The target was a BadM/Rrf2 family transcriptional regulator from Desulfonatronovibrionaceae, possibly a single domain of it.

Target sequence: MKLSTTIRYGTRLMLDMAEHNETGPIRIKTIAQRQGISEKYLEKIVRLLRKAGLVDGLRGPGGGYVLAVPPEKITMGAILEAVQGRIELCPCLGEPEHCEKHMYCKTRMVWNDINAAVSSRLHSITLADLRDSTCPVDTKEVH

Starting minibinder: PSDSEIYRRLLDILRRLLARVPADSDDDAYLQYLQRMLRRNGPDEIVLRYVVRNLRRFMERNGIEDDFDIDDLFQ

All structures and binding outcomes here were computed, and none came from an experiment.

## Mutant 1: Y50M + N54A

With Y50M + N54A, the predicted interface was far worse than that of the starting design, which remained the current lead. Binder Tyr50 had hydrogen-bonded to target Asn21 and rested against Pro70 and Pro71, while binder Asn54 only grazed target Glu22. The mutant could not be placed reliably, perhaps because flexible methionine is a poor substitute for a ring against prolines.

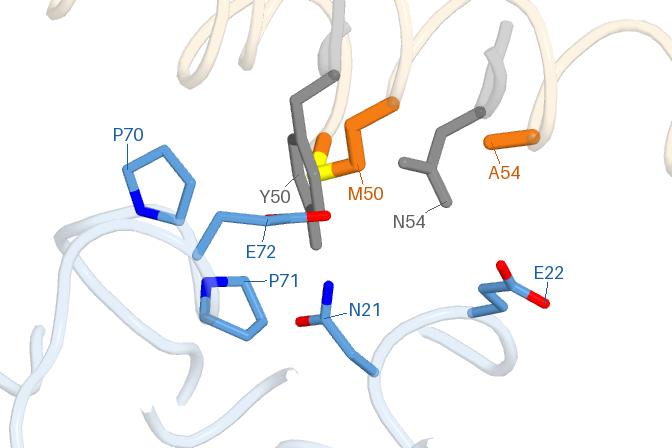
Y50M + N54A near target Asn21, Glu22, Pro70 and Pro71, with old side chains gray, new ones orange and target residues blue. In every panel, a dashed line is a polar contact in that particular model; the description keeps to bonds found in a majority of the models.

## Mutant 2: A29G + Y33R

Following A29G + Y33R, the complex showed impaired binding in the model. Binder Ala29 had nestled against target Pro25 and Gly62, whereas glycine barely reached Pro25 and Leu58. Binder Arg33 kept tyrosine's neighbors, target Asn21 and Val66, and bonded to the Asn21 backbone. Lost packing or glycine's tendency to loosen helices may have contributed.

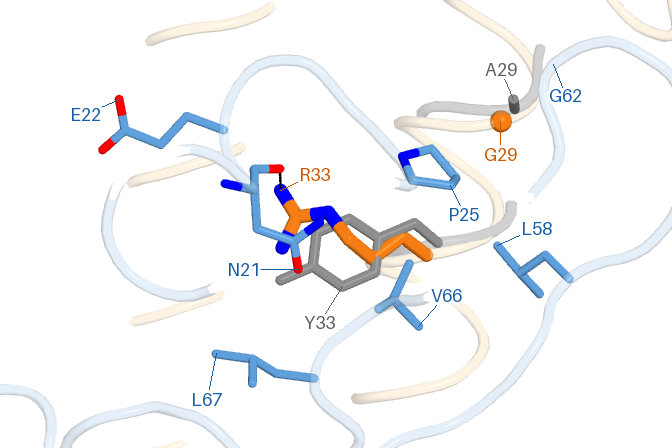
A29G + Y33R beside target Asn21, Pro25, Gly62 and Val66.

## Mutant 3: R57K + R61Y

The predicted outcome of R57K + R61Y for target engagement was a loss. Binder Lys57 preserved the salt bridge to target Glu22, while Tyr61 gave up arginine's faint touch on that residue. Less positive charge near the glutamate was a possible cause.

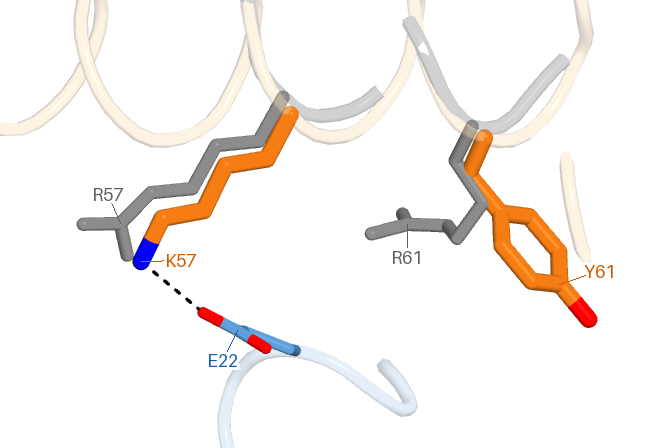
R57K + R61Y near target Glu22.

## Mutant 4: Y33Q + V47I

The expected effect of Y33Q + V47I was much weaker binding. Binder Tyr33 had engaged target Asn21 and Val66, and binder Val47 had leaned on target Pro70. No dependable pose emerged, so ring loss and crowding by isoleucine remained only possibilities.

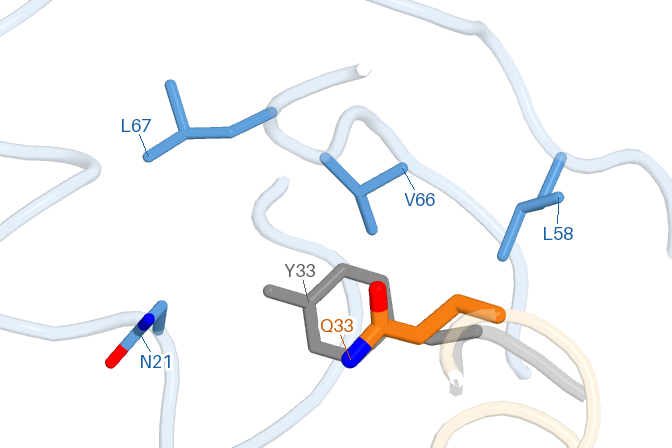
Y33Q among target Asn21, Leu58, Val66 and Leu67.

## Mutant 5: D24M + D44W

D24M + D44W gave a far poorer modelled interface than the current lead. Of these binder loop residues, Asp24 had touched target Pro61 and Asp44 had formed a salt bridge with target Lys73. The mutant's placement was uncertain, but tryptophan could not have supplied that charge pairing.

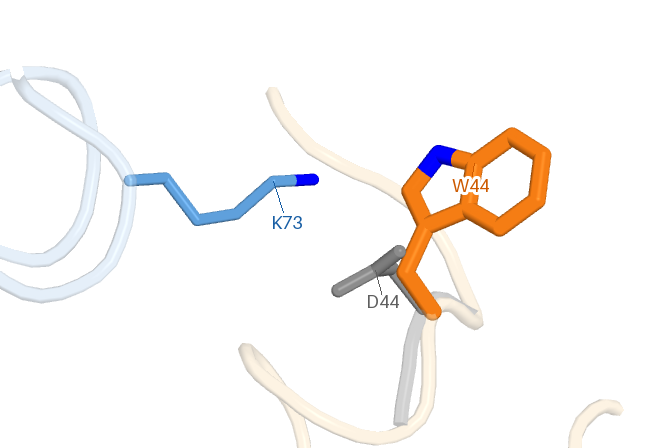
D44W near target Lys73, with the mutant overlaid on the earlier design's pose.

## Mutant 6: L14I + R36K

After L14I + R36K, the complex showed improved predicted binding, and this mutant became the current lead. Binder position 14 made no lasting target contact with either side chain. Binder Lys36 reproduced arginine's salt bridge to target Asp56, backbone bond to Gly57 and packing on Leu58. An approach between like charges, binder Arg53 and target Arg131, disappeared, but the contacts otherwise left the gain unexplained.

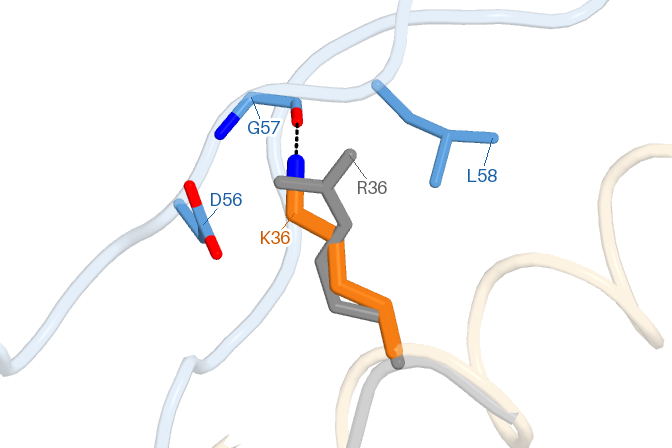
R36K beside target Asp56, Gly57 and Leu58.

## Mutant 7: K36R + Y50F

For target engagement, K36R + Y50F was a predicted loss, and neither substitution was kept. The restored binder Arg36 paired with target Asp56 but missed the Gly57 backbone. Binder Phe50 still covered target Pro70 and Pro71 but had no hydroxyl for Asn21. Either missing hydrogen bond could have mattered.

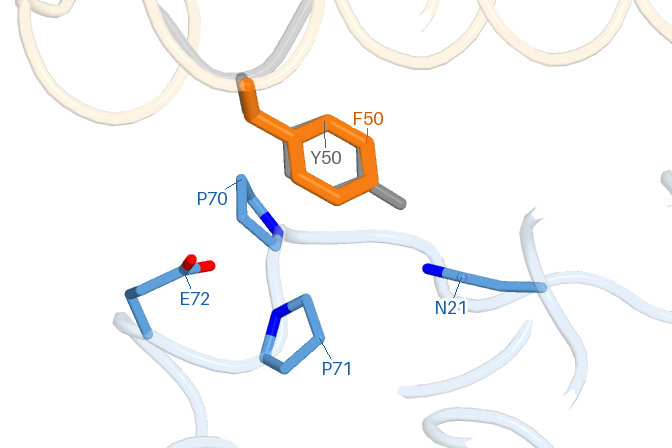
Y50F beside target Asn21, Pro70 and Pro71.

## Mutant 8: Y33T + R40Y

Y33T + R40Y was expected to weaken binding greatly. Binder Thr33 still touched target Val66 but lost the bond to Asn21. Binder Tyr40 abandoned arginine's salt bridge to target Asp56 and its packing on Ala68. Binder Arg53 also neared target Arg131 again. Together, these changes suggested a poorer polar match.

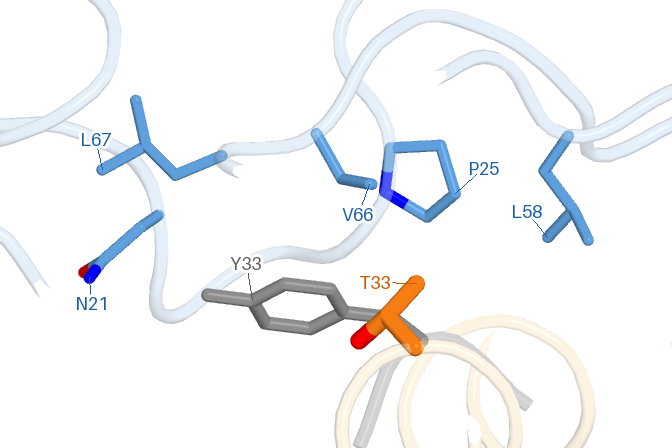
Y33T near target Asn21, Leu58 and Val66.

## Mutant 9: A29V + R61K

The computed interface of A29V + R61K was worse than that of the current lead. Binder Val29 met target Pro25 and Gly62 as alanine had, and Lys61 lost only a glancing contact with target Glu22. These small differences did not explain the decline, although valine suits helices less well than alanine.

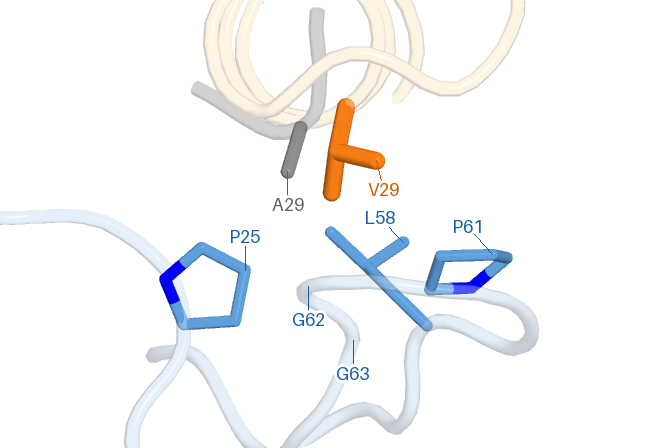
A29V beside target Pro25 and Gly62.

## Mutant 10: N41F + E65G

Following N41F + E65G, the modelled complex showed improved binding, making this the current lead. Binder Phe41 traded asparagine's bond to the target Ala68 backbone for nonpolar contact with Val69 and Pro70. Binder position 65 stayed clear of the target. Elsewhere, binder Asp26 settled onto target Pro61 and Gly62, bonding to the Gly62 backbone, as binder Asp24 and Ala29 withdrew from that loop. The new ring and this rearrangement may both have helped.

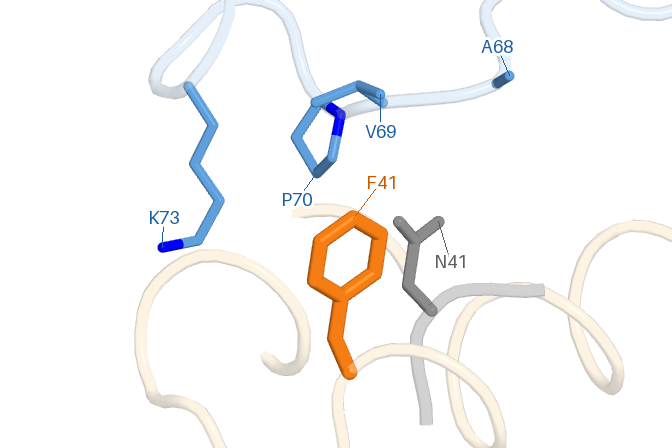
N41F beside target Ala68, Val69 and Pro70.

## Mutant 11: D26Y + M37W

The predicted outcome of D26Y + M37W was a large loss of engagement, with no trustworthy pose. Binder Asp26 had held target Pro61 and Gly62, and binder Met37 had lain along target Ala68, Val69 and Pro70. Bulky rings may not have fitted these close contacts.

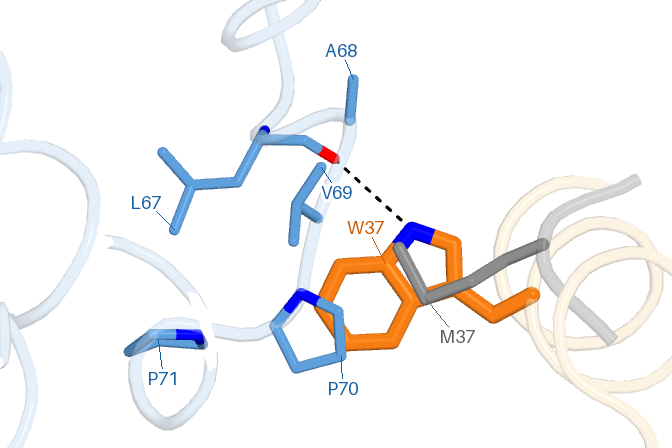
M37W near target Ala68, Val69 and Pro70.

## Mutant 12: A29N + Y50F

The expected effect of A29N + Y50F was stronger binding, and the pair entered the current lead. Binder Ala29 had only brushed target Leu58, whereas Asn29 hydrogen-bonded to the Arg59 backbone. Binder Phe50 lost the hydroxyl bond but packed against target Asn21, Pro70 and Pro71. Binder Asn54 now bonded to target Asn21, and binder Tyr33 reached target Leu67. Y50F had also appeared in the poorer mutant 7, so its value may have depended on its surroundings, including another partner for Asn21.

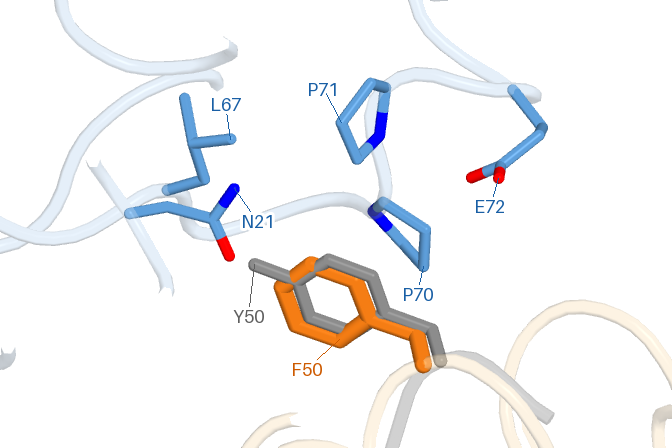
Y50F among target Asn21, Leu67, Pro70 and Pro71.

## Mutant 13: R57L + R61L

R57L + R61L left the predicted interface far worse than that of the current lead. Binder Leu57 still touched target Glu22 but could not form a salt bridge, and Leu61 lost arginine's bond to the Glu22 backbone. Binder Arg53 also parted from target Glu72. Nonpolar side chains appeared ill suited to this acidic region.

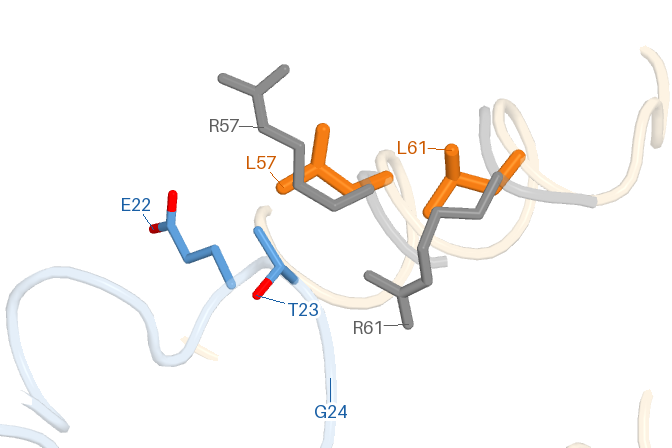
R57L + R61L near target Glu22, Thr23 and Gly24.

## Mutant 14: N29F + Y33F

After N29F + Y33F, modelled binding was severely impaired, and the pose was unreliable. Binder Asn29 and Tyr33 had hydrogen-bonded to the backbones of target Arg59 and Leu67, respectively. Phenylalanine side chains could make neither bond, and the added bulk at binder position 29 may have compounded the problem.

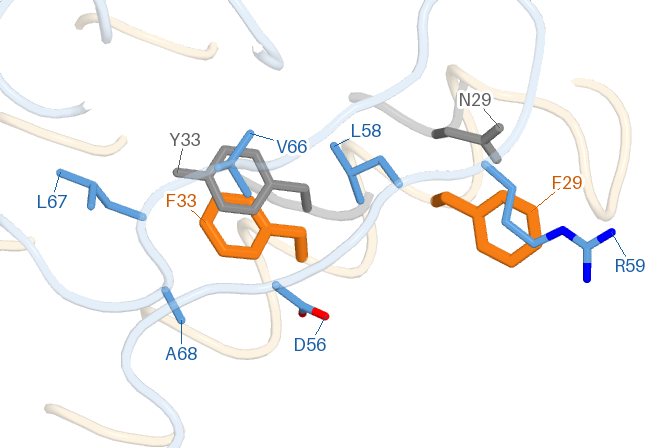
N29F + Y33F near target Leu58, Arg59, Val66 and Leu67.

## Mutant 15: N54T + R61K

N54T + R61K brought a predicted loss in target engagement. Binder Thr54 dropped asparagine's bond to target Asn21 and scarcely touched Glu22. Binder Lys61 bonded to the target Thr23 backbone, while binder Arg57 took over the Glu22 backbone. Threonine may have been too short to reach Asn21.

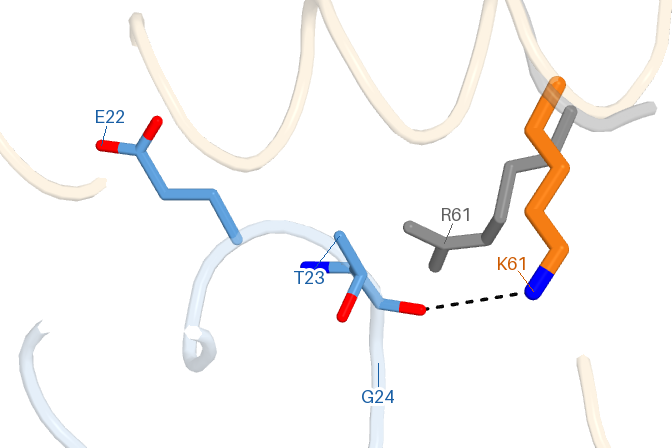
R61K beside target Glu22, Thr23 and Gly24.

## Mutant 16: Y33F + V47T

Y33F + V47T was expected to make binding weaker. Binder Phe33 retained the packing on target Leu58, Val66 and Leu67 but lost the backbone bond. Polar Thr47 only skimmed target Pro70 and Lys73, which binder Val47 had pressed against. Extra packing by binder Tyr30 and Phe41 apparently did not compensate.

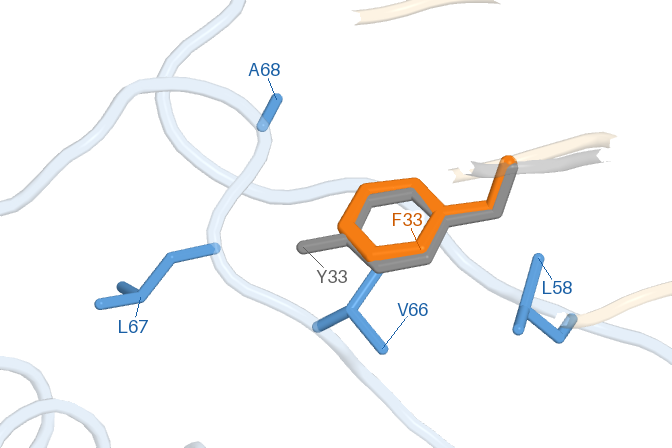
Y33F among target Leu58, Val66 and Leu67.

## Mutant 17: R40D + F50L

With R40D + F50L, the computed interface fell far below that of the current lead. Binder Asp40 lost arginine's bond to the target Ala68 backbone. Binder Leu50 kept target Pro70 but no longer reached Asn21 or Pro71, and binder Met37 and Val47 also shed contacts. As in mutant 1, the result was consistent with a need for a ring at binder position 50.

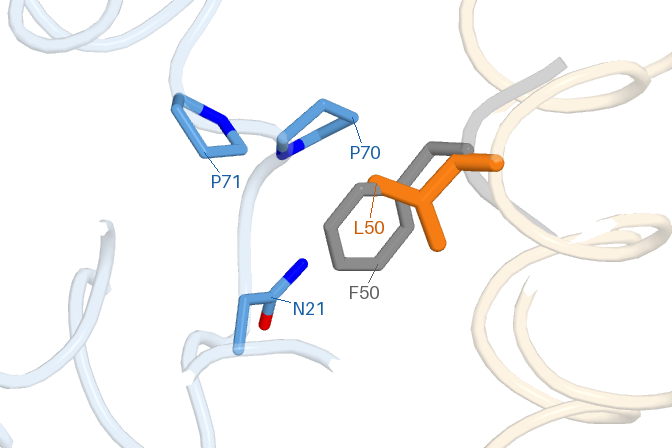
F50L beside target Asn21, Pro70 and Pro71.

## Mutant 18: R40A + R53Q

Following R40A + R53Q, the complex showed impaired predicted binding. Binder Ala40 could not reach the target Ala68 backbone. Binder Gln53 replaced salt bridges to target Glu22 and Glu72 with a hydrogen bond and packing on Glu22. Removing the like charge near target Arg131 seemingly failed to offset these losses.

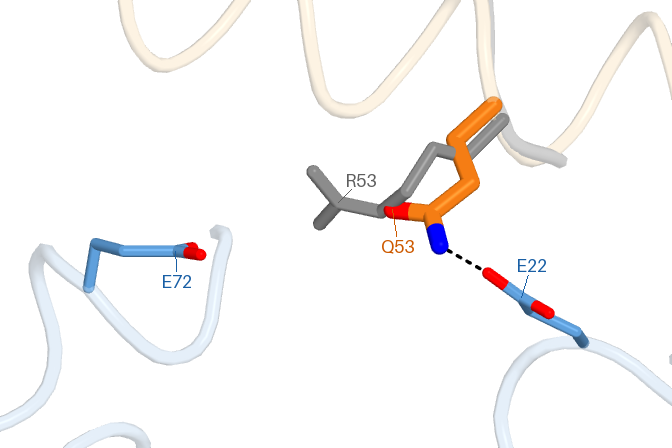
R53Q near target Glu22 and Glu72.

## Mutant 19: M37F + N54Y

The predicted outcome of M37F + N54Y was a large loss of engagement. Binder Phe37 kept methionine's contacts with target Ala68, Val69 and Pro70, while Tyr54 lay against target Asn21 and Glu22 without asparagine's hydrogen bond. Binder Tyr33, Val47 and Phe50 each lost a contact, suggesting that the larger side chains unsettled their neighbors.

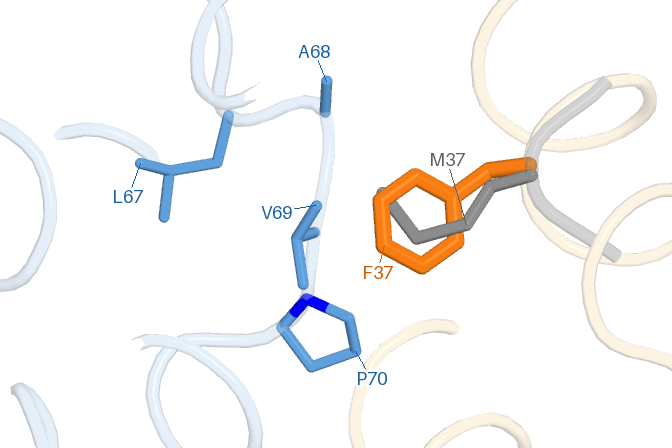
M37F beside target Ala68, Val69 and Pro70.

## What the predictions favored

The best design was mutant 12, carrying L14I + A29N + R36K + N41F + Y50F + E65G. It had a confidently modelled interface and far better predicted binding than the starting design.

Final minibinder: PSDSEIYRRLLDIIRRLLARVPADSDDDNYLQYLQKMLRRFGPDEIVLRFVVRNLRRFMERNGIGDDFDIDDLFQ

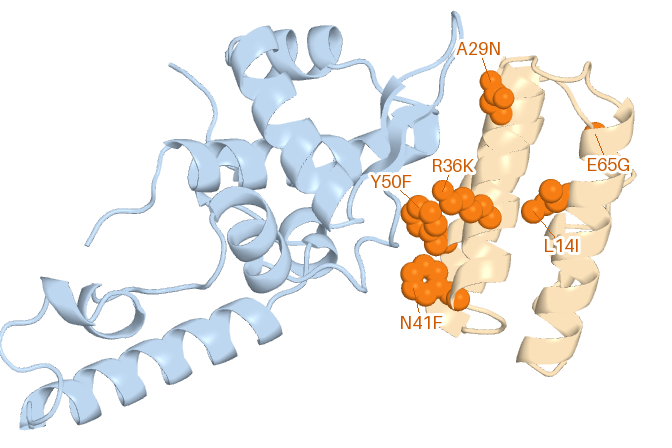
The final complex, with the target pale blue, the binder pale orange and side chains that differ from the start as orange spheres.

Because substitutions came in pairs, preferences at single positions remained inferences. The predictions favored a nonpolar core over target Ala68 to Pro71, with flexible methionine at binder position 37, valine at 47 and aromatic rings at 41 and 50. Tyrosine suited binder position 33, where its ring covered target Leu58, Val66 and Leu67 and its hydroxyl could reach the backbone.

Around that core, the models favored compact polar binder residues: Asp26 for the target Gly62 backbone, Asn29 for the Arg59 backbone and Asn54 for Asn21. They also favored complementary charges, with binder Lys36 facing target Asp56, binder Asp44 facing target Lys73, and binder arginines 53, 57 and 61 around target Glu22, the first also reaching Glu72. Binder Arg40 supplied a bond to the target Ala68 backbone.

The predictions argued against removing the rings at binder positions 33 and 50, replacing the arginines at 40, 53, 57 and 61, or putting bulky aromatics at 26, 29, 37, 44 and 54.